Changing a minibinder against TBCC domain-containing protein 1

The target is TBCC domain-containing protein 1 from Pleocyemata, possibly just one domain of it: MYICELVDGLTAHMGDDTAPCDLKIRRCSKSNIYILQPIRNAVIHKCHDTRIVLGPVSGRIRLSECRNTTLVCAARSVVIADCRGLIVHTLTPQRPILVGGRTQGVTLAPLNIHYPRLKHHMAKAQLQSHINMWNRPLHLECGRIREVRFQLPS

The starting design is a 63-residue minibinder: MSDEEYFAEMQSEFWRQAAASAPPALRRHLERARRRGPRVEEEVELGPGLTVRFPFFPFSVRV

The two are predicted to dock like this:
């Protein structure tokens, strides 16, 4: 599935699904994107001022070169590369990976979504709800562990 | 289990993990926030029977 160059828009997909599919979202801005179905691997590239709400990702979700963007997604693996002002609400059994010298202002939070069939999609993606490493990020390629600071909502 | 029970269990685990990872000074704040009861911050209706709910969670980490 490809979503490309959506600007100031809303798109929503609700799948009855046989198997997780791959997803690519590129160059979207000022938009709301709902893909509520099992996903295998996802790539989100060069999005800004956009809200992205996905069904469970059985593999890896990679965000690269995104700005002022929110992701809501359960995933086996989360990779964040060269993103600024990113908010990620996730449930992931592996530590979120942050890479790239331009990555800053990343907020991580627990998955905060409910929709019909979420349980079914989680099972299809082989994700368990009791294992979540959302608060244990790793920052690679800088040779330093960045401090994790707790925040309260404003 | 039902969708509602699955959702409730996920939220309970999420609050437990937040409390366990919070600095000691913030743990009582988180417990008080949890005791205020469940609330939904936002709902978005995408079609008939297709409502997405976003529960409130007052805790995050910044990197």
């Amino acid at each position: 599935m490809y979503i490309c160059e959506l600007v100031d828009g809303l798109t929503a997909h609700m799948g009855d699904d046989t198997a997780p599919c791959d997803l690519k979202i590129r160059r979207c801005s000022k938009s709301n994107i709902y893909i509520l179905q099992p996903i295998r691997n996802a790539v989100i590239h060069k999005c800004h001022d956009t809200r992205i709400v996905l069904g469970p990702v059985s593999g890896r979700i990679r965000l690269s070169e995104c700005r002022n963007t929110t992701l809501v997604c359960a995933a086996r693996s989360v990779v964040i590369a060269d993103c600024r002002g990113l908010i990620v609400h996730t449930l992931t059994p592996q530590r979120p990976i942050l890479v790239g010298g331009r990555t800053q202002g990343v907020t991580l939070a627990p998955l905060n979504i409910h929709y019909p069939r979420l349980k079914h999609h989680m099972a299809k993606a082989q994700l368990q709800s009791h294992i979540n490493m959302w608060n244990r990020p790793l920052h690679l390629e800088c040779g330093r562990i960045r401090e994790v600071r707790f925040q309260l909502p404003s | 289990m039902s969708d509602e029970e699955y959702f409730a269990e996920m939220q309970s685990e999420f609050w437990r993990q937040a409390a366990a990872s919070a600095p000691p000074a913030l743990r009582r704040h988180l417990e008080r926030a949890r005791r205020r009861g469940p609330r939904v911050e936002e709902e978005v209706e995408l079609g008939p029977g297709l409502t997405v709910r976003f529960p409130f969670f007052p805790f995050s980490v910044r990197v």

Its first helix lies against target Leu91, Pro110 and Met122, and its first two strands cover target Met14, Tyr34, Arg51 and Ile113. Strand 3 makes backbone hydrogen bonds to target Val106 and Leu108 on one side and Arg149 and Gln151 on the other. All structures and effects on binding here are computed from modelled interfaces, not measured. Below, residues belong to the binder unless introduced as the target's.

1. Ser60→Phe + Val61→Tyr is predicted to lose affinity. In strand 3, Phe60 trades target Ala109 for Thr107 and the stretch from Gln151 to Pro153, while Tyr61 stops packing against target Leu108. Neighbouring Arg62 loses its backbone bond to target Arg149, suggesting that the added bulk disturbs strand pairing. The starting design remains the current lead.

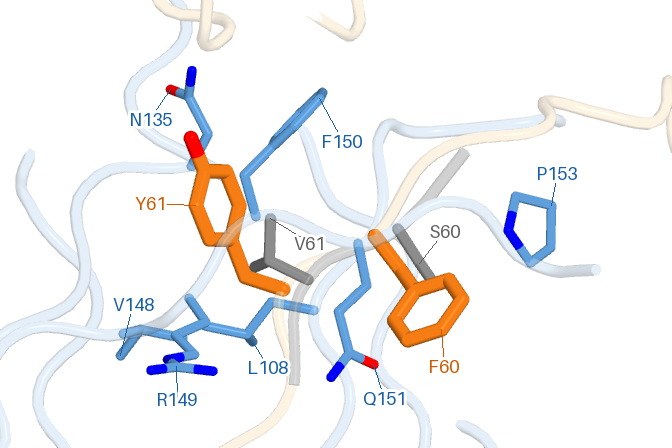
Ser60→Phe + Val61→Tyr, with old side chains gray, new ones orange and target residues, including Leu108, Phe150 and Gln151, blue. Each close-up shows one of several predicted models, with close polar atoms joined by dashes; the text counts only contacts that most of the models share.

2. The Leu46→Tyr + Pro58→Ile variant is expected to lose a great deal of affinity. Leu46 in strand 1 rests on target Ala12 and Tyr34, and loop residue Pro58 on target Pro153. The variant cannot be placed reliably, so there are no new contacts to explain the loss.

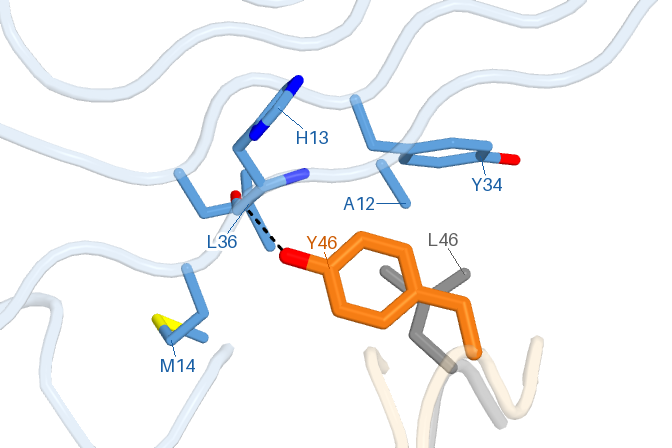
Leu46→Tyr beside target Ala12, Met14 and Tyr34.

3. One would expect Ser60→Glu + Val63→Ile to bind more weakly than the current lead. Terminal Ile63 adds packing on target Leu108 and a backbone bond to target Gly105. However, Glu60 loses the backbone bond to target Gln151, and Val61 no longer packs against target Leu108 and Trp134. Those losses may outweigh the gains at the tip.

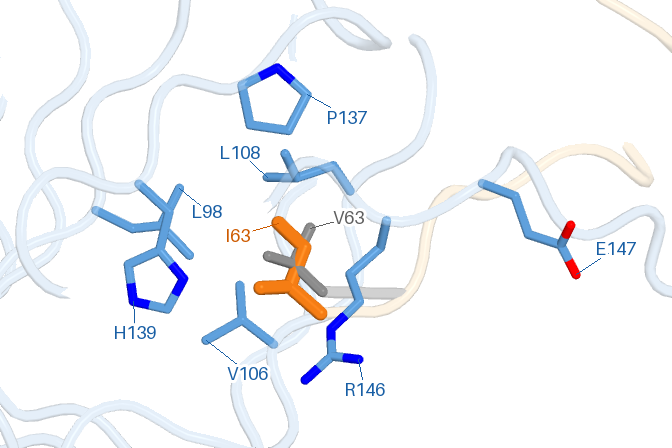
Val63→Ile among target Leu98, Leu108 and Pro137.

4. Predicted affinity increases with Tyr6→Phe + Pro55→Val. In helix 1, Phe6 keeps tyrosine's contacts with target Lys119, Met122 and Ser129. In strand 2, Val55 replaces proline's packing with backbone hydrogen bonding to target Asn112. Proline has no amide hydrogen to donate, so better pairing is a plausible cause, though neither change is tested alone. Both are carried forward.

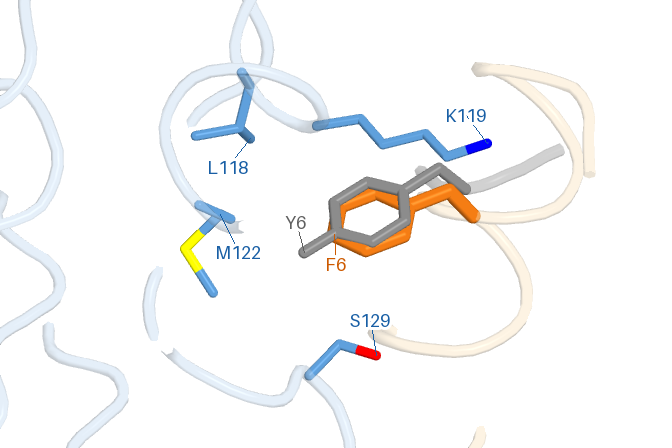
Tyr6→Phe beside target Lys119, Met122 and Ser129.

5. Ala18→Gly + Val55→Ala likely makes the binder neither tighter nor looser. Gly18 in helix 1 mostly gives up alanine's contact with target Phe150, while Ala55 still pairs with the backbone of target Asn112. This suggests that position 55 contributes mainly through its backbone. The current lead stays.

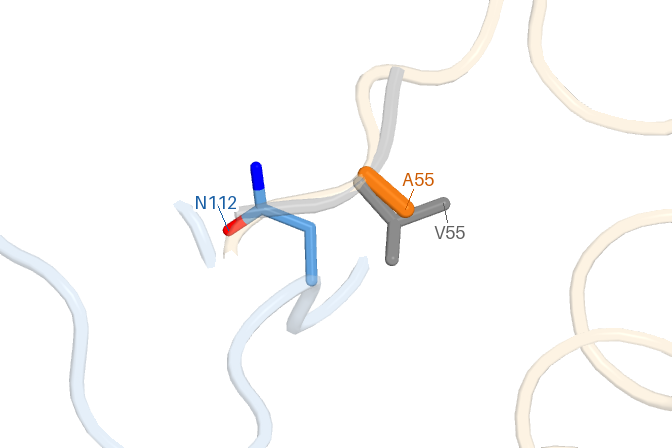
Val55→Ala next to target Asn112.

6. For Leu26→Gly + Val52→Ile, the prediction is about the same affinity. Gly26 in helix 2 gives up leucine's packing on target Phe150 and Leu152, while Ile52 in strand 2 keeps target Ile113 and also reaches target Tyr34 and Leu36. The effects may cancel or both be small, and neither change is kept.

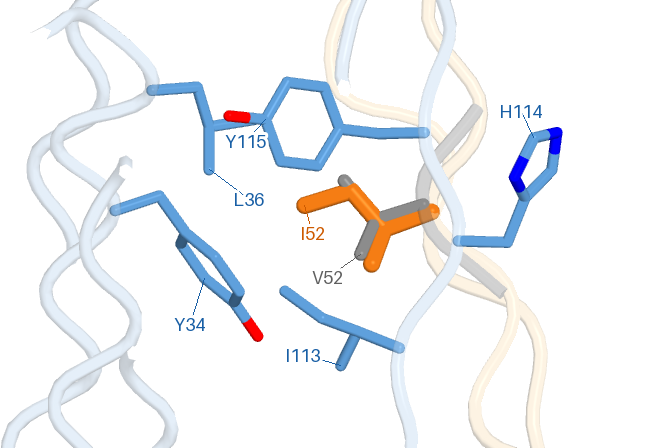
Val52→Ile near target Tyr34, Leu36 and Ile113.

7. The Phe6→Met + Gln17→Arg variant is predicted to lose affinity. Met6 holds on to target Lys119 but leaves Met122 and Ser129. Further along helix 1, Arg17 keeps glutamine's bond to the backbone of target Asn132 but loses the one to target Trp134. Either loss could loosen the helix's hold.

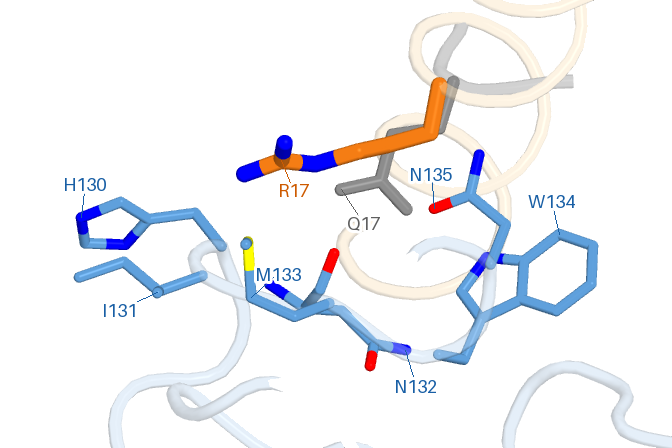
Gln17→Arg beside target Asn132 and Trp134.

8. One would expect Ala18→Ser + Arg53→Lys to weaken binding. Ser18 loses contact with target Phe150. In strand 2, Lys53 keeps the backbone pairing with target His114, but not arginine's packing or extra hydrogen bond there. The bond from Gln17 to target Trp134 also disappears again, which may contribute.

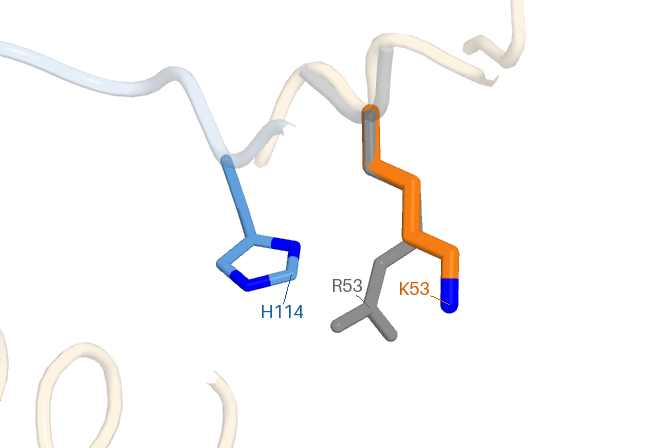
Arg53→Lys next to target His114.

9. Computed affinity is roughly maintained with Asp3→Asn + Phe59→Tyr. Asp3, early in helix 1, only grazes the target, whereas Asn3 hydrogen-bonds to target His114 and nearby backbone. Loop residue Tyr59 stays on target Trp134 and Phe150 but leaves Pro110. The new bonds may add little because they compete with water, or lost packing may offset them. The current lead stays.

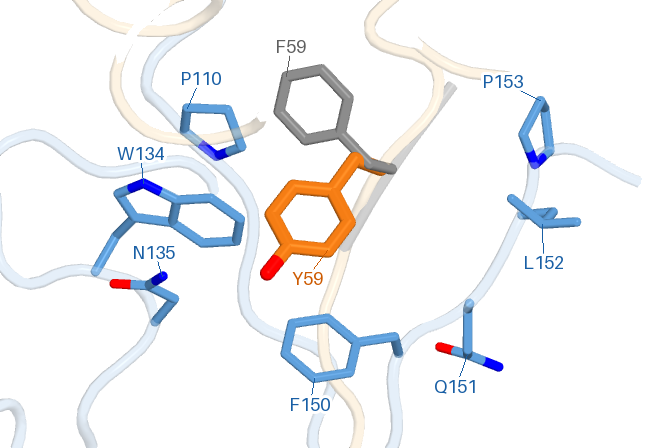
Phe59→Tyr among target Pro110, Trp134 and Phe150.

10. Leu46→Met + Phe59→Lys likely makes a far looser binder. In the current lead, Leu46 touches target Ala12 and Tyr34, and Phe59 sits among target Pro110, Trp134 and Phe150. Replacing a ring with a charge in that nonpolar cluster is a reasonable suspect, but the variant has no dependable binding mode to inspect, and Met46 may share the blame.

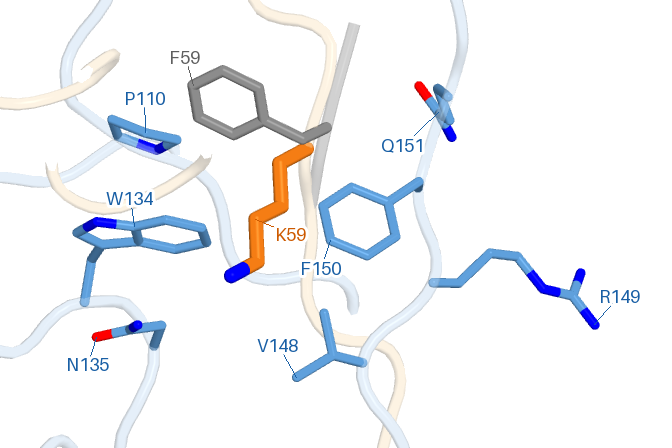
Phe59→Lys with target Pro110, Trp134 and Phe150.

11. For Met10→Phe + Ala22→Phe, the predicted outcome is a large loss of affinity. Both keep their partners: target Leu91, Leu111 and Ser129 for position 10 in helix 1, and target Phe150 for position 22 in the following loop. Phe14, however, comes off target Leu91 and Leu111, so the larger rings may shift the helix.

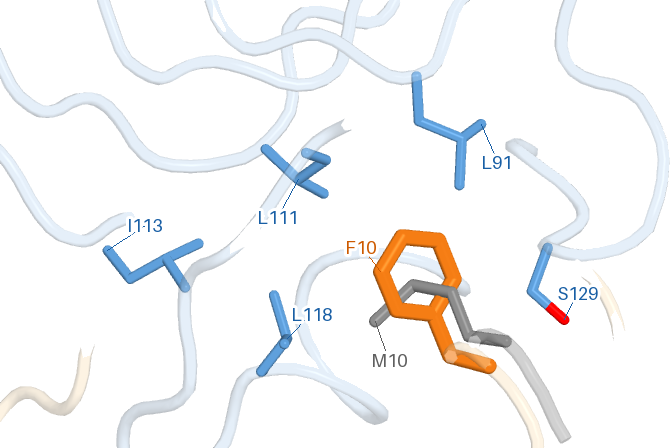
Met10→Phe against target Leu91, Leu111 and Ser129.

12. The Phe6→Pro + Phe54→Thr variant is expected to lose affinity. Pro6 sheds nearly all the ring's contacts and may distort helix 1. In strand 2, Thr54 keeps target Ile113 and hydrogen-bonds to target Arg51, but loses phenylalanine's packing on target Arg51 and Val53. The salt bridge from Glu42 to that arginine goes too.

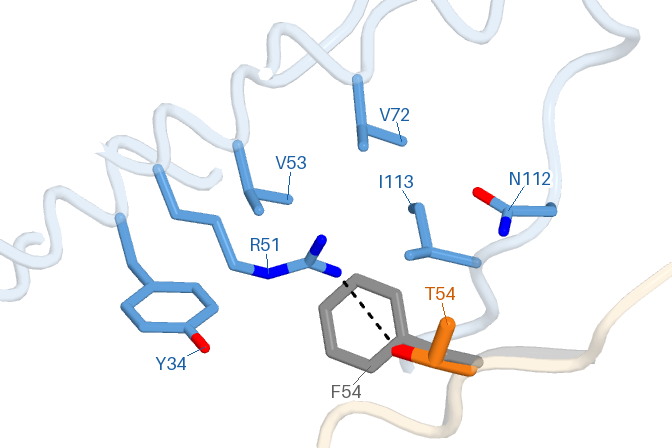
Phe54→Thr near target Arg51, Val53 and Ile113.

13. One would expect Glu13→Gln + Leu50→Val to bind more tightly than the current lead. Glu13 in helix 1 touches target His130, whereas Gln13 has no consistent partner, and Val50 in strand 2 keeps leucine's contact with target Met14. These contacts don't explain the gain. It may be indirect, since Phe14 now reaches target Trp134, Leu46 target Met14, and Phe54 target Val72. Both changes are carried forward.

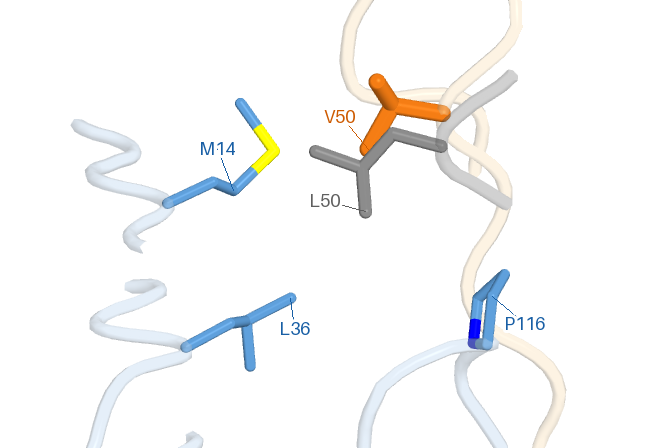
Leu50→Val beside target Met14, Leu36 and Pro116.

14. Predicted affinity decreases sharply with Asp3→Pro + Arg53→Tyr. Pro3 packs against target His114, which aspartate only brushed. Tyr53 keeps the packing and backbone pairing with that histidine but lacks arginine's extra hydrogen bond. Phe6 leaves target Lys119 and Met122 for target His114, suggesting that the start of helix 1 is displaced.

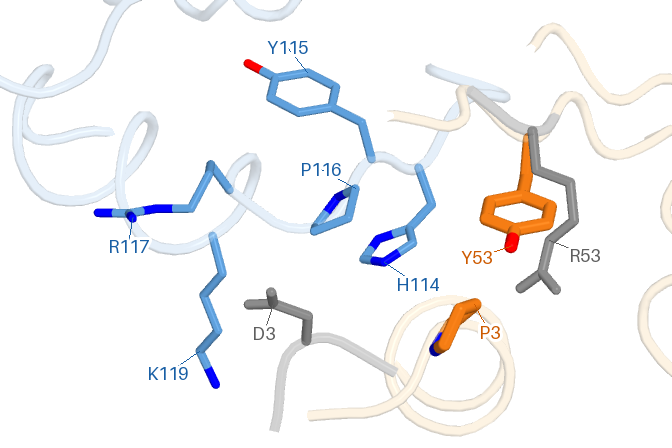
Asp3→Pro + Arg53→Tyr around target His114, Pro116 and Lys119.

15. Thr51→Arg + Val61→Trp likely makes a much looser binder. Position 51 in strand 2 hardly meets the target with either side chain. Trp61 keeps its backbone pairing and adds target Val148 and Phe150, but Phe14 loses target Trp134 and Pro58 loses target Leu152. As with tyrosine in round 1, a large ring here may gain contacts at the expense of others.

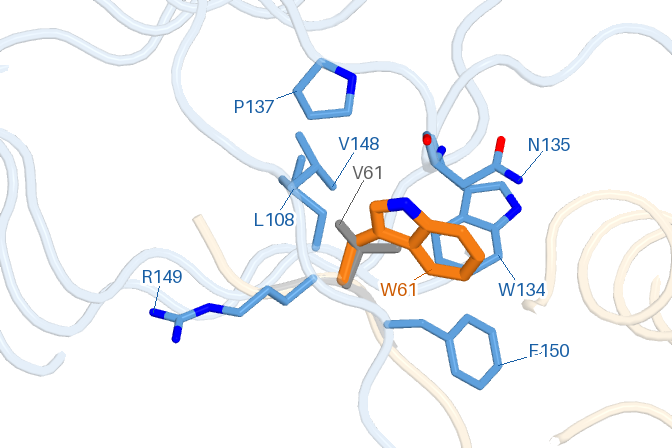
Val61→Trp among target Trp134, Asn135, Val148 and Phe150.

16. For Ala18→Ile + Phe54→Leu, the prediction is a large loss of affinity. Phe54 spans target Tyr34, Arg51, Val53, Val72 and Ile113, and leucine keeps only the last, so being hydrophobic is probably not enough here. Ile18 also loses alanine's contact with target Phe150, and the two effects cannot be separated.

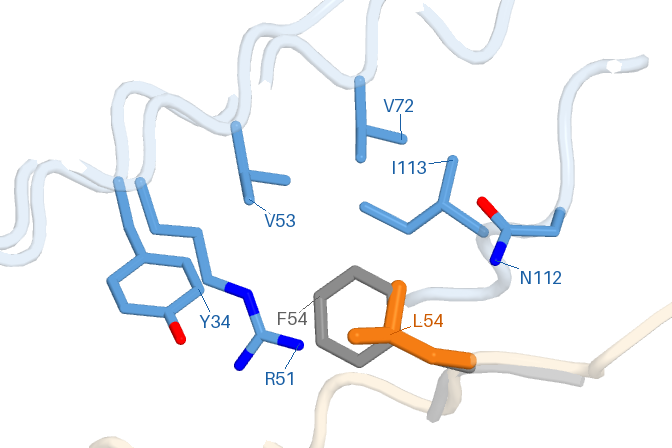
Phe54→Leu with target Tyr34, Arg51, Val53, Val72 and Ile113.

17. The Ala18→Asp + Glu42→Val variant is predicted to lose much of its affinity. Its placement is too uncertain to read contacts from. Judging by the current lead, Asp18 would put a charge beside target Phe150, and Val42 in strand 1 could not form glutamate's salt bridge with target Arg51. Either could be costly.

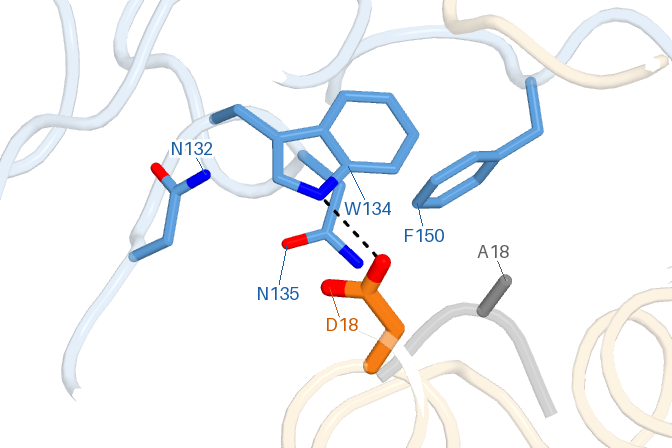
Ala18→Asp near target Trp134 and Phe150.

18. One would expect Leu26→Asp + Phe57→Leu to bind more tightly. Asp26 keeps target Phe150 but leaves Leu152, and loop residue Leu57 keeps target Pro110 but leaves Asn112. Meanwhile, His29 picks up target Leu152 and Phe54 picks up target Asn112. The neighbours may settle better, though the contacts give no clear cause. Both changes are carried forward.

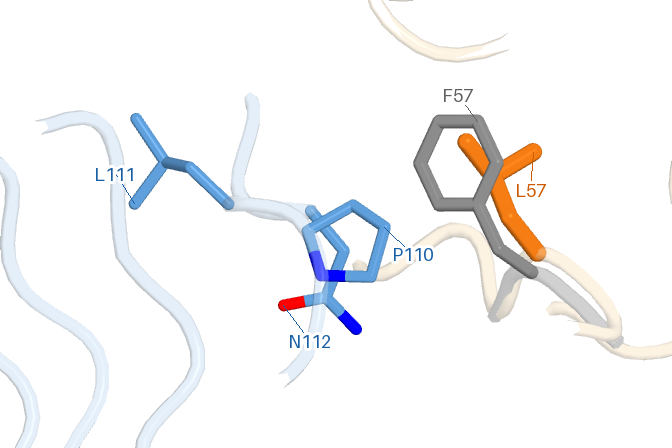
Phe57→Leu beside target Pro110, Leu111 and Asn112.

The best design overall carries Tyr6→Phe + Glu13→Gln + Leu26→Asp + Leu50→Val + Pro55→Val + Phe57→Leu. Its interface is modelled with confidence, and it is predicted to bind far better than the starting design.

Its sequence is: MSDEEFFAEMQSQFWRQAAASAPPADRRHLERARRRGPRVEEEVELGPGVTVRFVFLPFSVRV

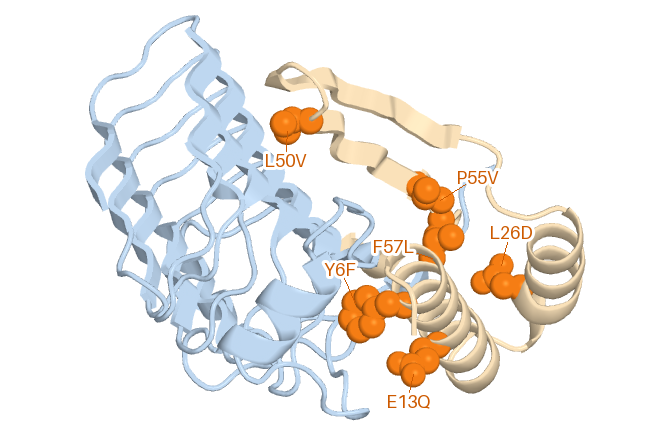
The final complex, with the target pale blue, the binder pale orange and side chains that differ from the start as orange spheres.

Because every change comes paired with another, what this target wants at any single position is an inference. The predictions favor strands that pair with its backbone: binder positions 53 and 55 with target His114 and Asn112, and positions 60 to 63 between the target segments around Leu108 and Arg149. Position 55 seems to want a free backbone NH, with either valine or alanine serving.

Around that framework, they favor phenylalanine at 54 for the patch around target Val53 and Ile113, an aromatic ring at 59 against target Trp134 and Phe150, and phenylalanine at 6 against target Lys119 and Met122. They also favor keeping Met10, Leu46 and Arg53, a very small residue at 18, Gln17 for its bond to target Trp134, and Glu42 opposite target Arg51. Positions 26, 50 and 57 accept smaller side chains.

The predictions disfavor designs with large rings at 61, added bulk at 10 and 22 together, lysine at 59, aspartate at 18, or a smaller side chain at 54. Extra contacts at a changed residue are a poor guide by themselves, so check what the rest of the interface gives up.